Our target is the protein component of ribonuclease P from an actinomycete, possibly just one domain of it. In bacteria this small protein helps the enzyme's RNA subunit trim precursor tRNAs.

Target sequence: MLIPVLPAKNRLRTSKDFALTTKTGVRATSLSLVVYLKTNVNGSSAPRIGLIVNKSVGGSVVRHRVSRQLRHLISAHIQNLPLNSQLVIRVLRNQPNFDAELNDLMPKVLSKTAVSA

The binder is a nanobody, numbered here sequentially along the chain rather than by an antibody scheme.

Starting nanobody: QVQLVESGGGLVQPGGSLRLSCAASGSTSGIAVMGWYRQAPGEQRESVASMFSSGSIDYADSVKGRFTISRDNAKNTVALQMNSLKPEDTAVYYCHALVYSRGRYTHYWGQGTQVTVSS

A model of the two together, with the target as the first chain:
């Protein structure tokens, strides 16, 4: 079975968009991850996701492996992201339980962006 | 589907206290978050306090030390104890729940209860 790839329409690409998300989005932190979510982003319809893998995680081979692992895990969460939103996941360290950490962090950031009536 | 019912709003003097309560009914087994938001006239709705199924609690900076969110032993009920109230706390307070079911998180809102802090 081919490993699911995050579609191009769901990829955050520019340093400007990463900065917008991490500086102005809501955030939640776990042992190994920081998740940022920015909603109501102009010019976007599908949610877009970006990864930041800190150099402290390991060398380039390790960081590439961690990136692939997280892209796979986040594909299960795309449906829960609002339209016109940007999500950034920062990886602070390599750990075996990224799935559990994401499942803890997603309700936290989704709750913090609940602003409609 | 979840229904949220708030109670406990009213008019109070500055420095006074109120206790809000919110009961959730319906398909409540997937509640991941329950909490309180508020909206003053002309302002965006803002988070006040949230209680996560993990046991974590978040407060807005403006209410820390004055407001306490708690869960009733009857489960699926959350209360907000509001002490040392200020005119700036005047708003409609909404109960909020985030519910996980069948792979999706859904937001639910109560109808709101007015809190007015005025001499």
């Amino acid at each position: 079975m081919l490993i699911p790839v995050l579609p191009a329409k769901n990829r955050l690409r520019t340093s400007k968009d990463f900065a917008l998300t991490t500086k102005t989005g809501v955030r939640a932190t776990s042992l190994s991850l920081v998740v940022y979510l920015k909603t109501n982003v102009n010019g976007s319809s599908a949610p877009r996701i970006g990864l930041i893998v800190n150099k402290s995680v390991g060398g380039s081979v390790v960081r590439h492996r961690v990136s692939r692992q997280l892209r796979h895990l986040i594909s299960a969460h795309i449906q829960n992201l609002p339209l016109n939103s940007q999500l950034v996941i920062r990886v602070l360290r390599n750990q075996p339980n990224f799935d559990a950490e994401l499942n803890d962090l997603m309700p936290k950031v989704l709750s913090k962006t609940a602003v409609s009536a | 589907q979840v229904q949220l019912v708030e109670s406990g709003g009213g008019l109070v003097q500055p420095g006074g206290s109120l206790r809000l309560s919110c009961a959730a009914s319906g398909s409540t087994s997937g509640i991941a978050v329950m909490g309180w938001y508020r909206q003053a006239p002309g302002e965006q709705r803002e988070s006040v306090a949230s209680m996560f199924s993990s046991g974590s609690i978040d407060y807005a900076d403006s209410v820390k030390g004055r407001f306490t969110i708690s869960r009733d032993n009857a489960k699926n009920t959350v209360a907000l104890q509001m002490n040392s109230l200020k005119p700036e706390d005047t708003a409609v307070y909404y109960c909020h729940a985030l519910v996980y079911s069948r792979g999706r998180y859904t937001h639910y809102w109560g109808q709101g209860t007015q809190v007015t802090v005025s001499s």

Where does it sit? Mostly on a target helix running through P107, K108, L110, S111 and K112, on the loop just after it at A114, and on Q79 and N80 of a second helix. This surface mixes greasy patches with positive charge. In the starting model, binder residues V33, F52 and H96 lie against S111, D58 forms a salt bridge with K112, and L98 and Y105 cover P107. All structures and all verdicts on binding here come from a prediction model's scoring of the interface; nothing has been tested at the bench.

The starting nanobody is our first reference. An edit joins the reference only when it is predicted to improve on it.

## V33L

What if V33, in CDR1, gains a little bulk and becomes leucine? The variant is predicted to destabilize the complex, so the reference stays. Valine touches target S111; leucine touches both P107 and S111, but binder F52 lets go of S111. Perhaps the larger side chain disturbs its neighborhood more than its extra contact repays.

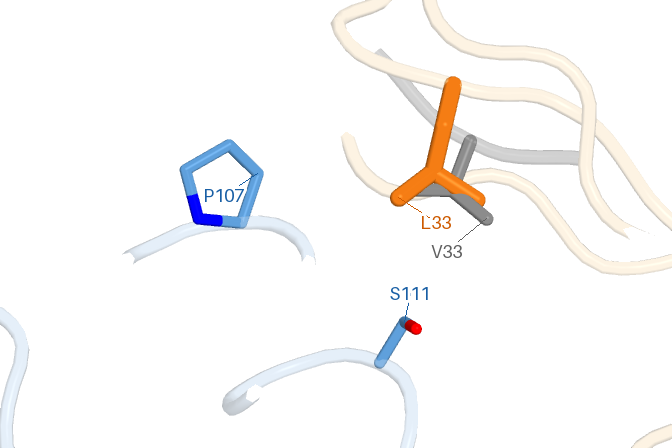
Close-up of V33L, with the old side chain in gray, the new one in orange and target residues P107 and S111 in blue. The close-ups each come from a single predicted structure, whose polar contacts are dashed; some don't hold up in repeat predictions, and the text doesn't count them.

## A32Y

Next door in CDR1 sits the small A32. Could a large aromatic ring do more there? A32Y is predicted to diminish binding greatly, and it is dropped. Alanine only grazes target P107, while with tyrosine the model finds no placement it trusts. Tyrosine may simply be too big for this spot.

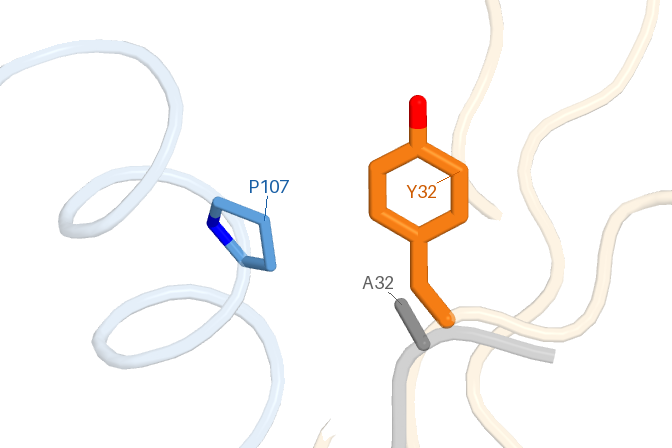
Close-up of A32Y beside target residue P107.

## V33I

Back to position 33: does isoleucine, branched like valine but one carbon larger, fare differently from leucine? This variant is predicted to destabilize the complex severely, and the reference stands. Valine's contact with S111 gives way to an interface the model cannot place with confidence. Added size is again a plausible cause, though it doesn't explain why isoleucine does worse than leucine.

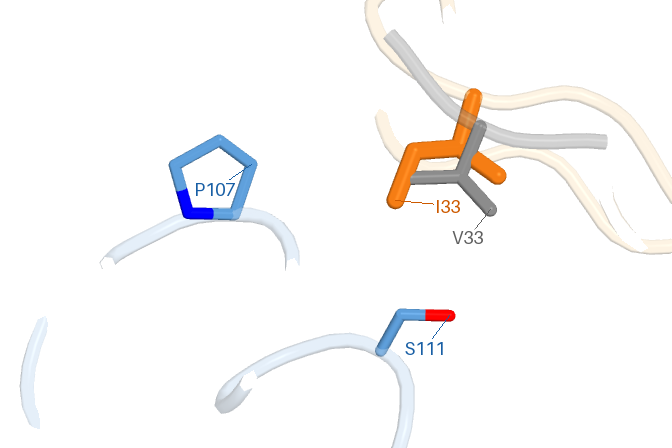
Close-up of V33I, with target residues P107 and S111.

## L98Y

L98, in CDR3, rests on target P107. Would tyrosine, larger and able to hydrogen-bond, hold on better? L98Y is predicted to diminish binding by a wide margin, so it is not kept. Yet the new contacts look rich: Y98 hydrogen-bonds to H77 and N80 and touches N80, P107 and L110. The whole binder shifts, however, and V33, Y37 and F52 all lose their contacts with S111. Those losses may outweigh the gains.

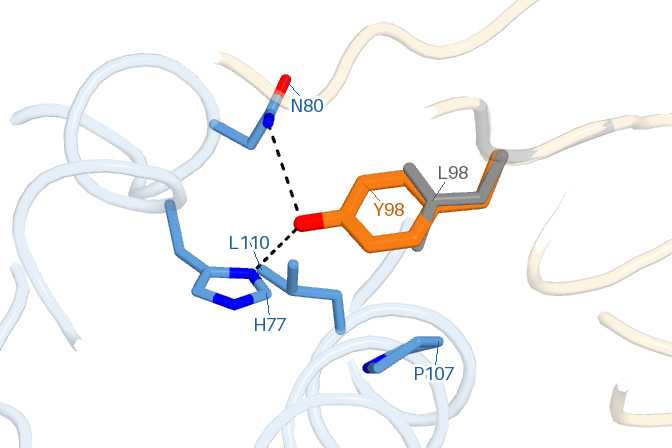
Close-up of L98Y, the old binder laid onto the new pose, with target residues H77, N80, P107 and L110.

## G103Q

G103, in CDR3, has no side chain to offer. What does a long polar one add? Almost nothing: G103Q is predicted to leave binding about where it was, and the reference is unchanged. The backbone of residue 103 hydrogen-bonds to Q79 and N80 before and after. F52 loses S111 and D58 loses its salt bridge with K112, so the contacts alone would suggest a worse result than the one predicted.

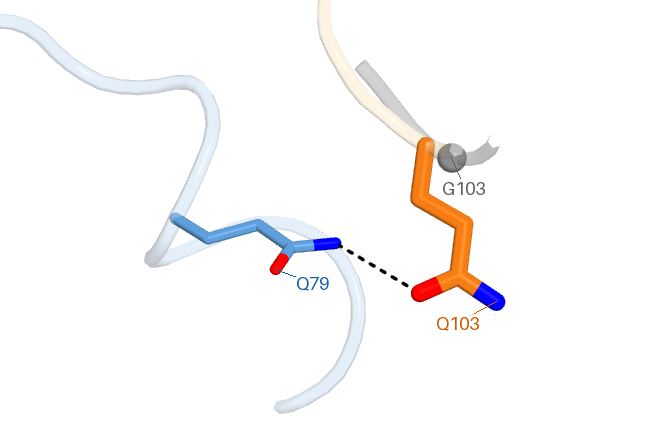
Close-up of G103Q, with target residue Q79.

## S56F

Can an aromatic ring at S56, in CDR2, make use of nearby K108? The variant is predicted to be roughly as stable as the reference, which stays in place. Serine hardly reaches K108, whereas phenylalanine lies against it. At the same time D58 loses its salt bridge with K112, and the two changes may offset each other.

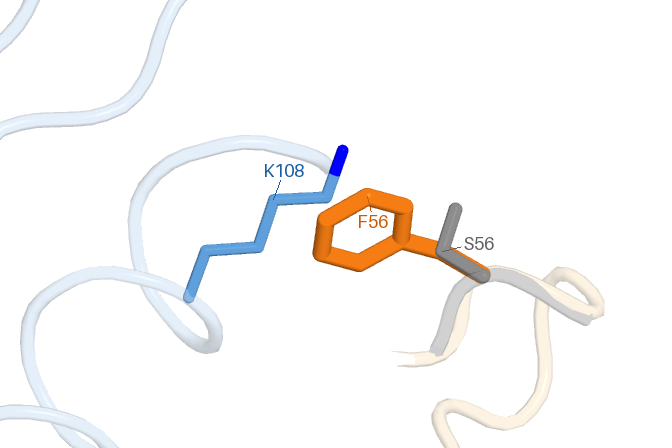
Close-up of S56F, with target residue K108.

## G103R

If glutamine changes little at position 103, what about a positive charge? G103R, too, is predicted to bind about as well as the reference, and it isn't adopted. The backbone hydrogen bonds to Q79 and N80 persist, and arginine's side chain records no target contact of its own. F52 loses S111, with no visible penalty.

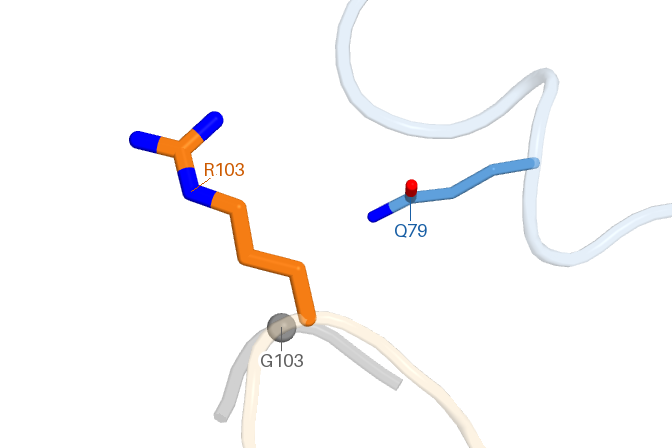
Close-up of G103R, with target residue Q79.

## S54D

S54, in CDR2, lies near both an acidic target residue, D104, and a basic one, K108. Which will matter more to an aspartate? S54D is predicted to stabilize the complex, and it becomes the new reference. Serine merely brushes D104; aspartate forms a salt bridge with K108. F52 gives up S111, but the new pairing of opposite charges probably more than compensates.

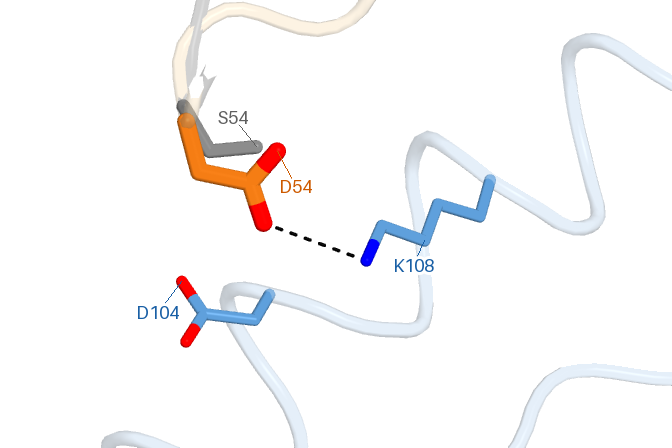
Close-up of S54D, with target residues D104 and K108.

## L98F

With D54 in place, return to L98. Tyrosine failed here, so what does a ring without the hydroxyl do? L98F is predicted to boost binding, and the reference now carries S54D/L98F. Leucine touches P107 alone, while phenylalanine reaches P107, L110 and S111. H107 also gains S111, though V33 loses it. A larger, greasy side chain likely suits this largely nonpolar patch.

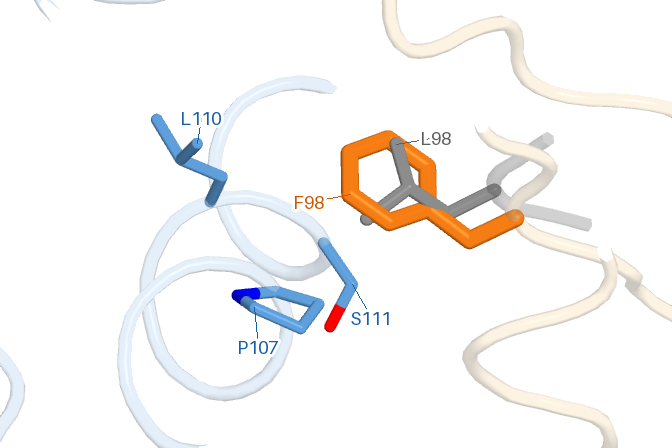
Close-up of L98F, with target residues P107, L110 and S111.

## F52P

Does F52, in CDR2, need its aromatic ring? Apparently it helps: F52P is predicted to diminish binding, and F52 remains. Both residues rest on K108, and V33 even regains S111, so the contact list doesn't show the cost. Proline's smaller, non-aromatic surface may be a poorer partner for the lysine.

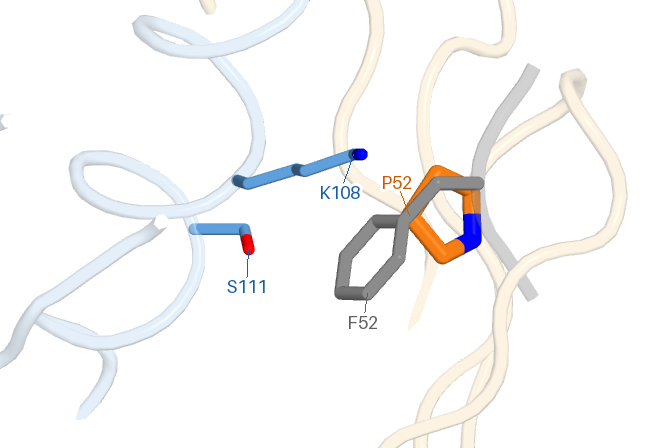
Close-up of F52P, with target residues K108 and S111.

## G103R on the new reference

Does arginine at position 103 behave differently now that D54 and F98 are present? No: the variant is again predicted to be about level with the reference, and G103 stays. As before, the backbone keeps its hydrogen bonds to Q79 and N80. Nothing else in the listed contacts changes.

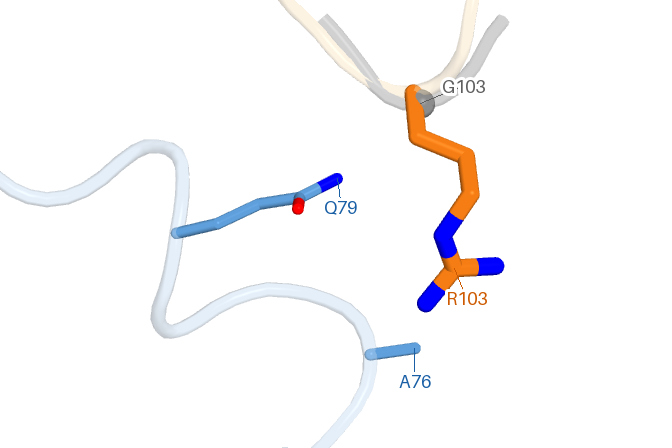
Close-up of G103R on the new reference, with target residues A76 and Q79.

## F98Y

Now a finer question: what does one added hydroxyl do to F98? F98Y is predicted to destabilize the complex, so phenylalanine stays. Y98 still covers P107, L110 and S111, and H107 gains a hydrogen bond to T113. But R104 loses Q79 and Y105 loses L110. The extra polarity may sit poorly in a mostly greasy contact.

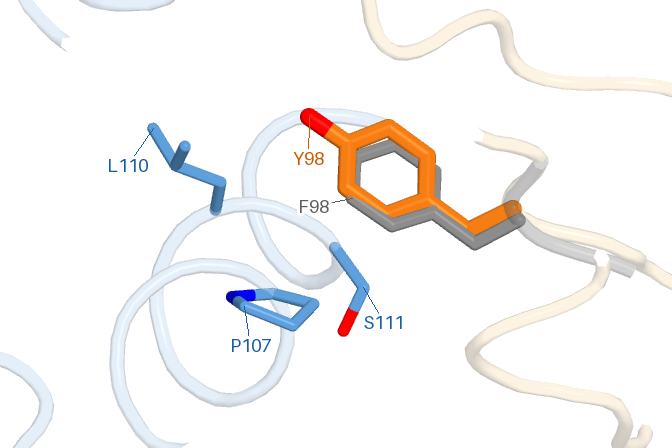
Close-up of F98Y, with target residues P107, L110 and S111.

## V33L on the new reference

Might leucine at position 33 fit better beside F98? It is still predicted to diminish binding, and V33 is retained. In this reference valine lies against P107, while leucine only skims P107 and S111, and R104 loses Q79. Being larger evidently doesn't guarantee a better contact.

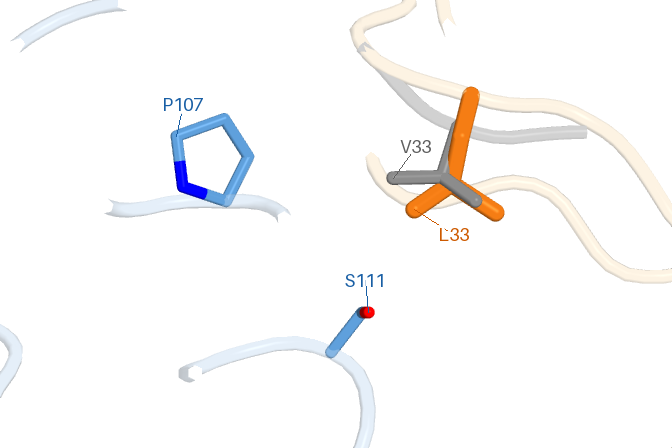
Close-up of V33L on the new reference, with target residues P107 and S111.

## F98T

How much of F98 can be removed? F98T is predicted to destabilize the complex drastically, and it is rejected. The contacts with P107, L110 and S111 give way to a model without a dependable pose. Threonine is smaller and more polar, so it probably cannot replace the greasy surface that phenylalanine supplies.

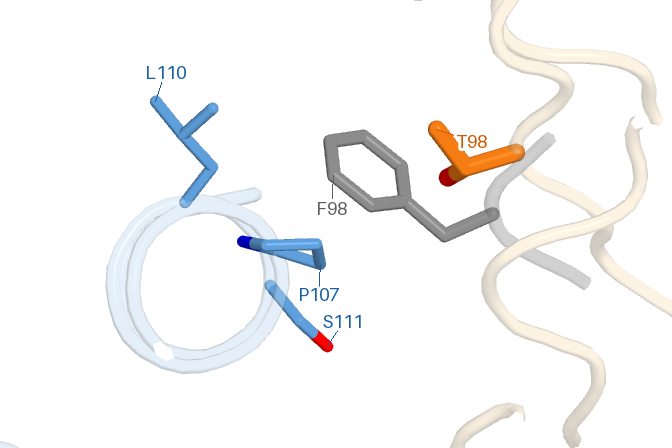
Close-up of F98T, with target residues P107, L110 and S111.

## F98R

Arginine is long, so can reach make up for lost greasiness? F98R is predicted to diminish binding heavily, and F98 stays. Again the model offers no reliable placement in exchange for the three lost contacts. A positive charge is likely unwelcome on this nonpolar patch, with K108 and K112 also nearby.

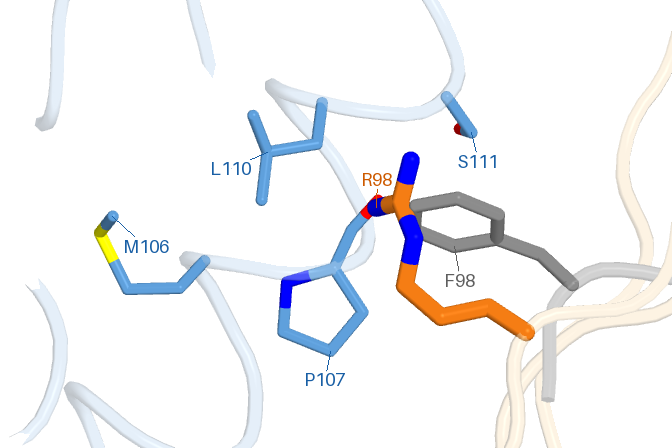
Close-up of F98R, with target residues M106, P107, L110 and S111.

## S101R

S101, also in CDR3, has no steady contact with the target. Can arginine find one? It does not, and S101R is predicted to make practically no difference, so the reference holds. Neither side chain engages the target consistently, which fits the flat result.

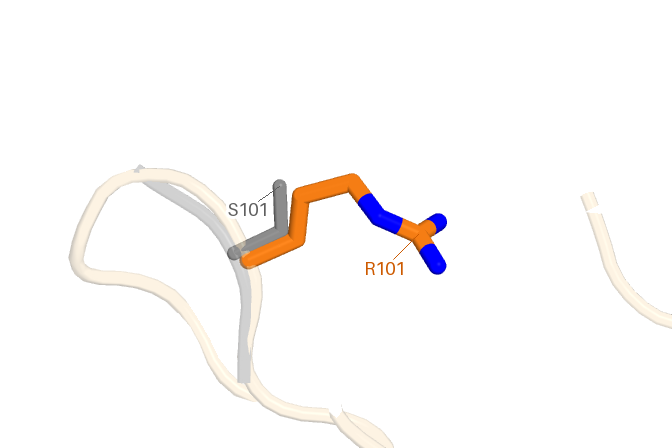
Close-up of S101R, where no target residue is near enough to be drawn.

## S50W

S50, in CDR2, hydrogen-bonds to target K112. Would tryptophan's broad surface serve better? S50W is predicted to destabilize the complex, and serine stays. Tryptophan lies against K112 but gives up the hydrogen bond, and H107 loses S111. The small polar residue seems the better match for this lysine.

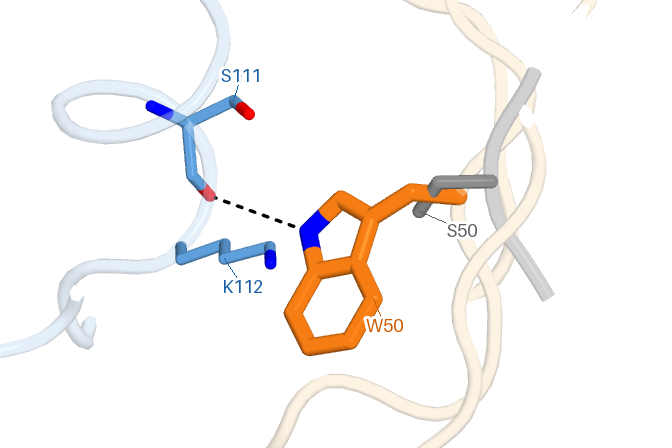
Close-up of S50W, with target residues S111 and K112.

## Y105T

Finally, Y105 in CDR3 touches N80, P107 and L110, and its backbone hydrogen-bonds to N80. Surely trimming it to threonine hurts? In fact Y105T is predicted to bind about as well as the reference, and it isn't carried forward. T105 keeps only the N80 contact, and contacts by G103 and R104 with Q79 disappear. Meanwhile Y100 gains a hydrogen bond to H77 and V33 trades P107 for S111, which may balance the losses.

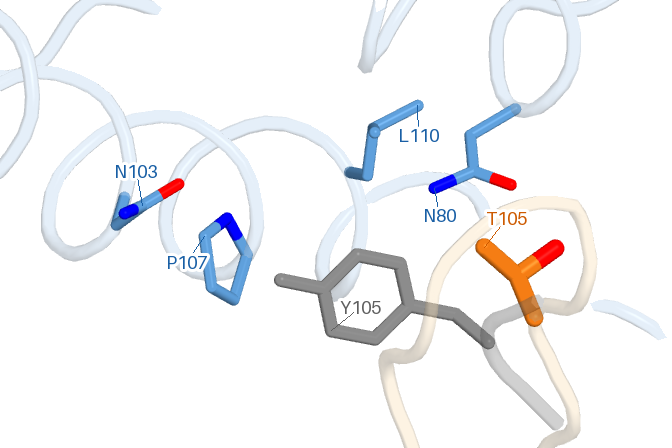
Close-up of Y105T, with target residues N80, N103, P107 and L110.

## What this target wants

The best design is therefore the starting nanobody with S54D/L98F, predicted to bind far better than the start, through an interface modelled with moderate confidence. Whether it truly binds remains unknown.

Final nanobody: QVQLVESGGGLVQPGGSLRLSCAASGSTSGIAVMGWYRQAPGEQRESVASMFSDGSIDYADSVKGRFTISRDNAKNTVALQMNSLKPEDTAVYYCHAFVYSRGRYTHYWGQGTQVTVSS

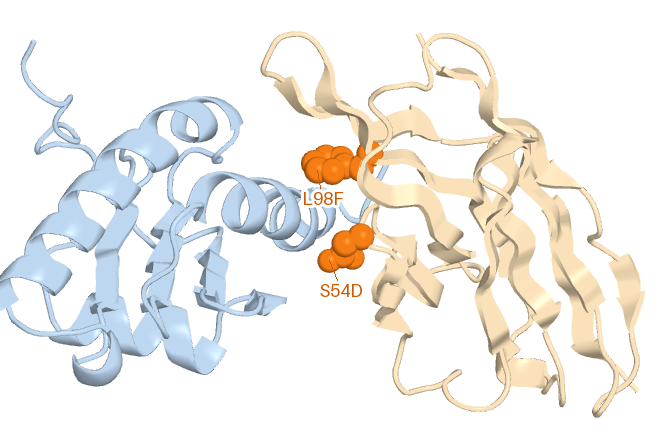
The whole final complex, with the target in pale blue, the binder in pale orange and the side chains that differ from the start as orange spheres.

What do the predictions favor? Above all, a large, greasy, aromatic side chain at binder position 98, against P107, L110 and S111. Phenylalanine beats leucine, while tyrosine, threonine and arginine all lose ground, so avoid polarity or charge there.

Next, meet the target's lysines with suitable partners. An acid at position 54 pairs with K108, F52 is preferred over proline beside that same lysine, and S50 is preferred over tryptophan near K112. D58 also pairs with K112, but it was never varied, and two variants that lost this bridge held level.

In CDR1, keep things compact: alanine at 32 and valine at 33, since every larger residue tried is predicted to do worse.

Other positions look forgiving. Position 103 works through its backbone and accepts glutamine or arginine, 101 accepts arginine, 56 accepts phenylalanine, and 105 accepts threonine, all without predicted gain. The broader lesson is that more contacts don't guarantee better predicted binding: L98Y gained several and still fell far behind.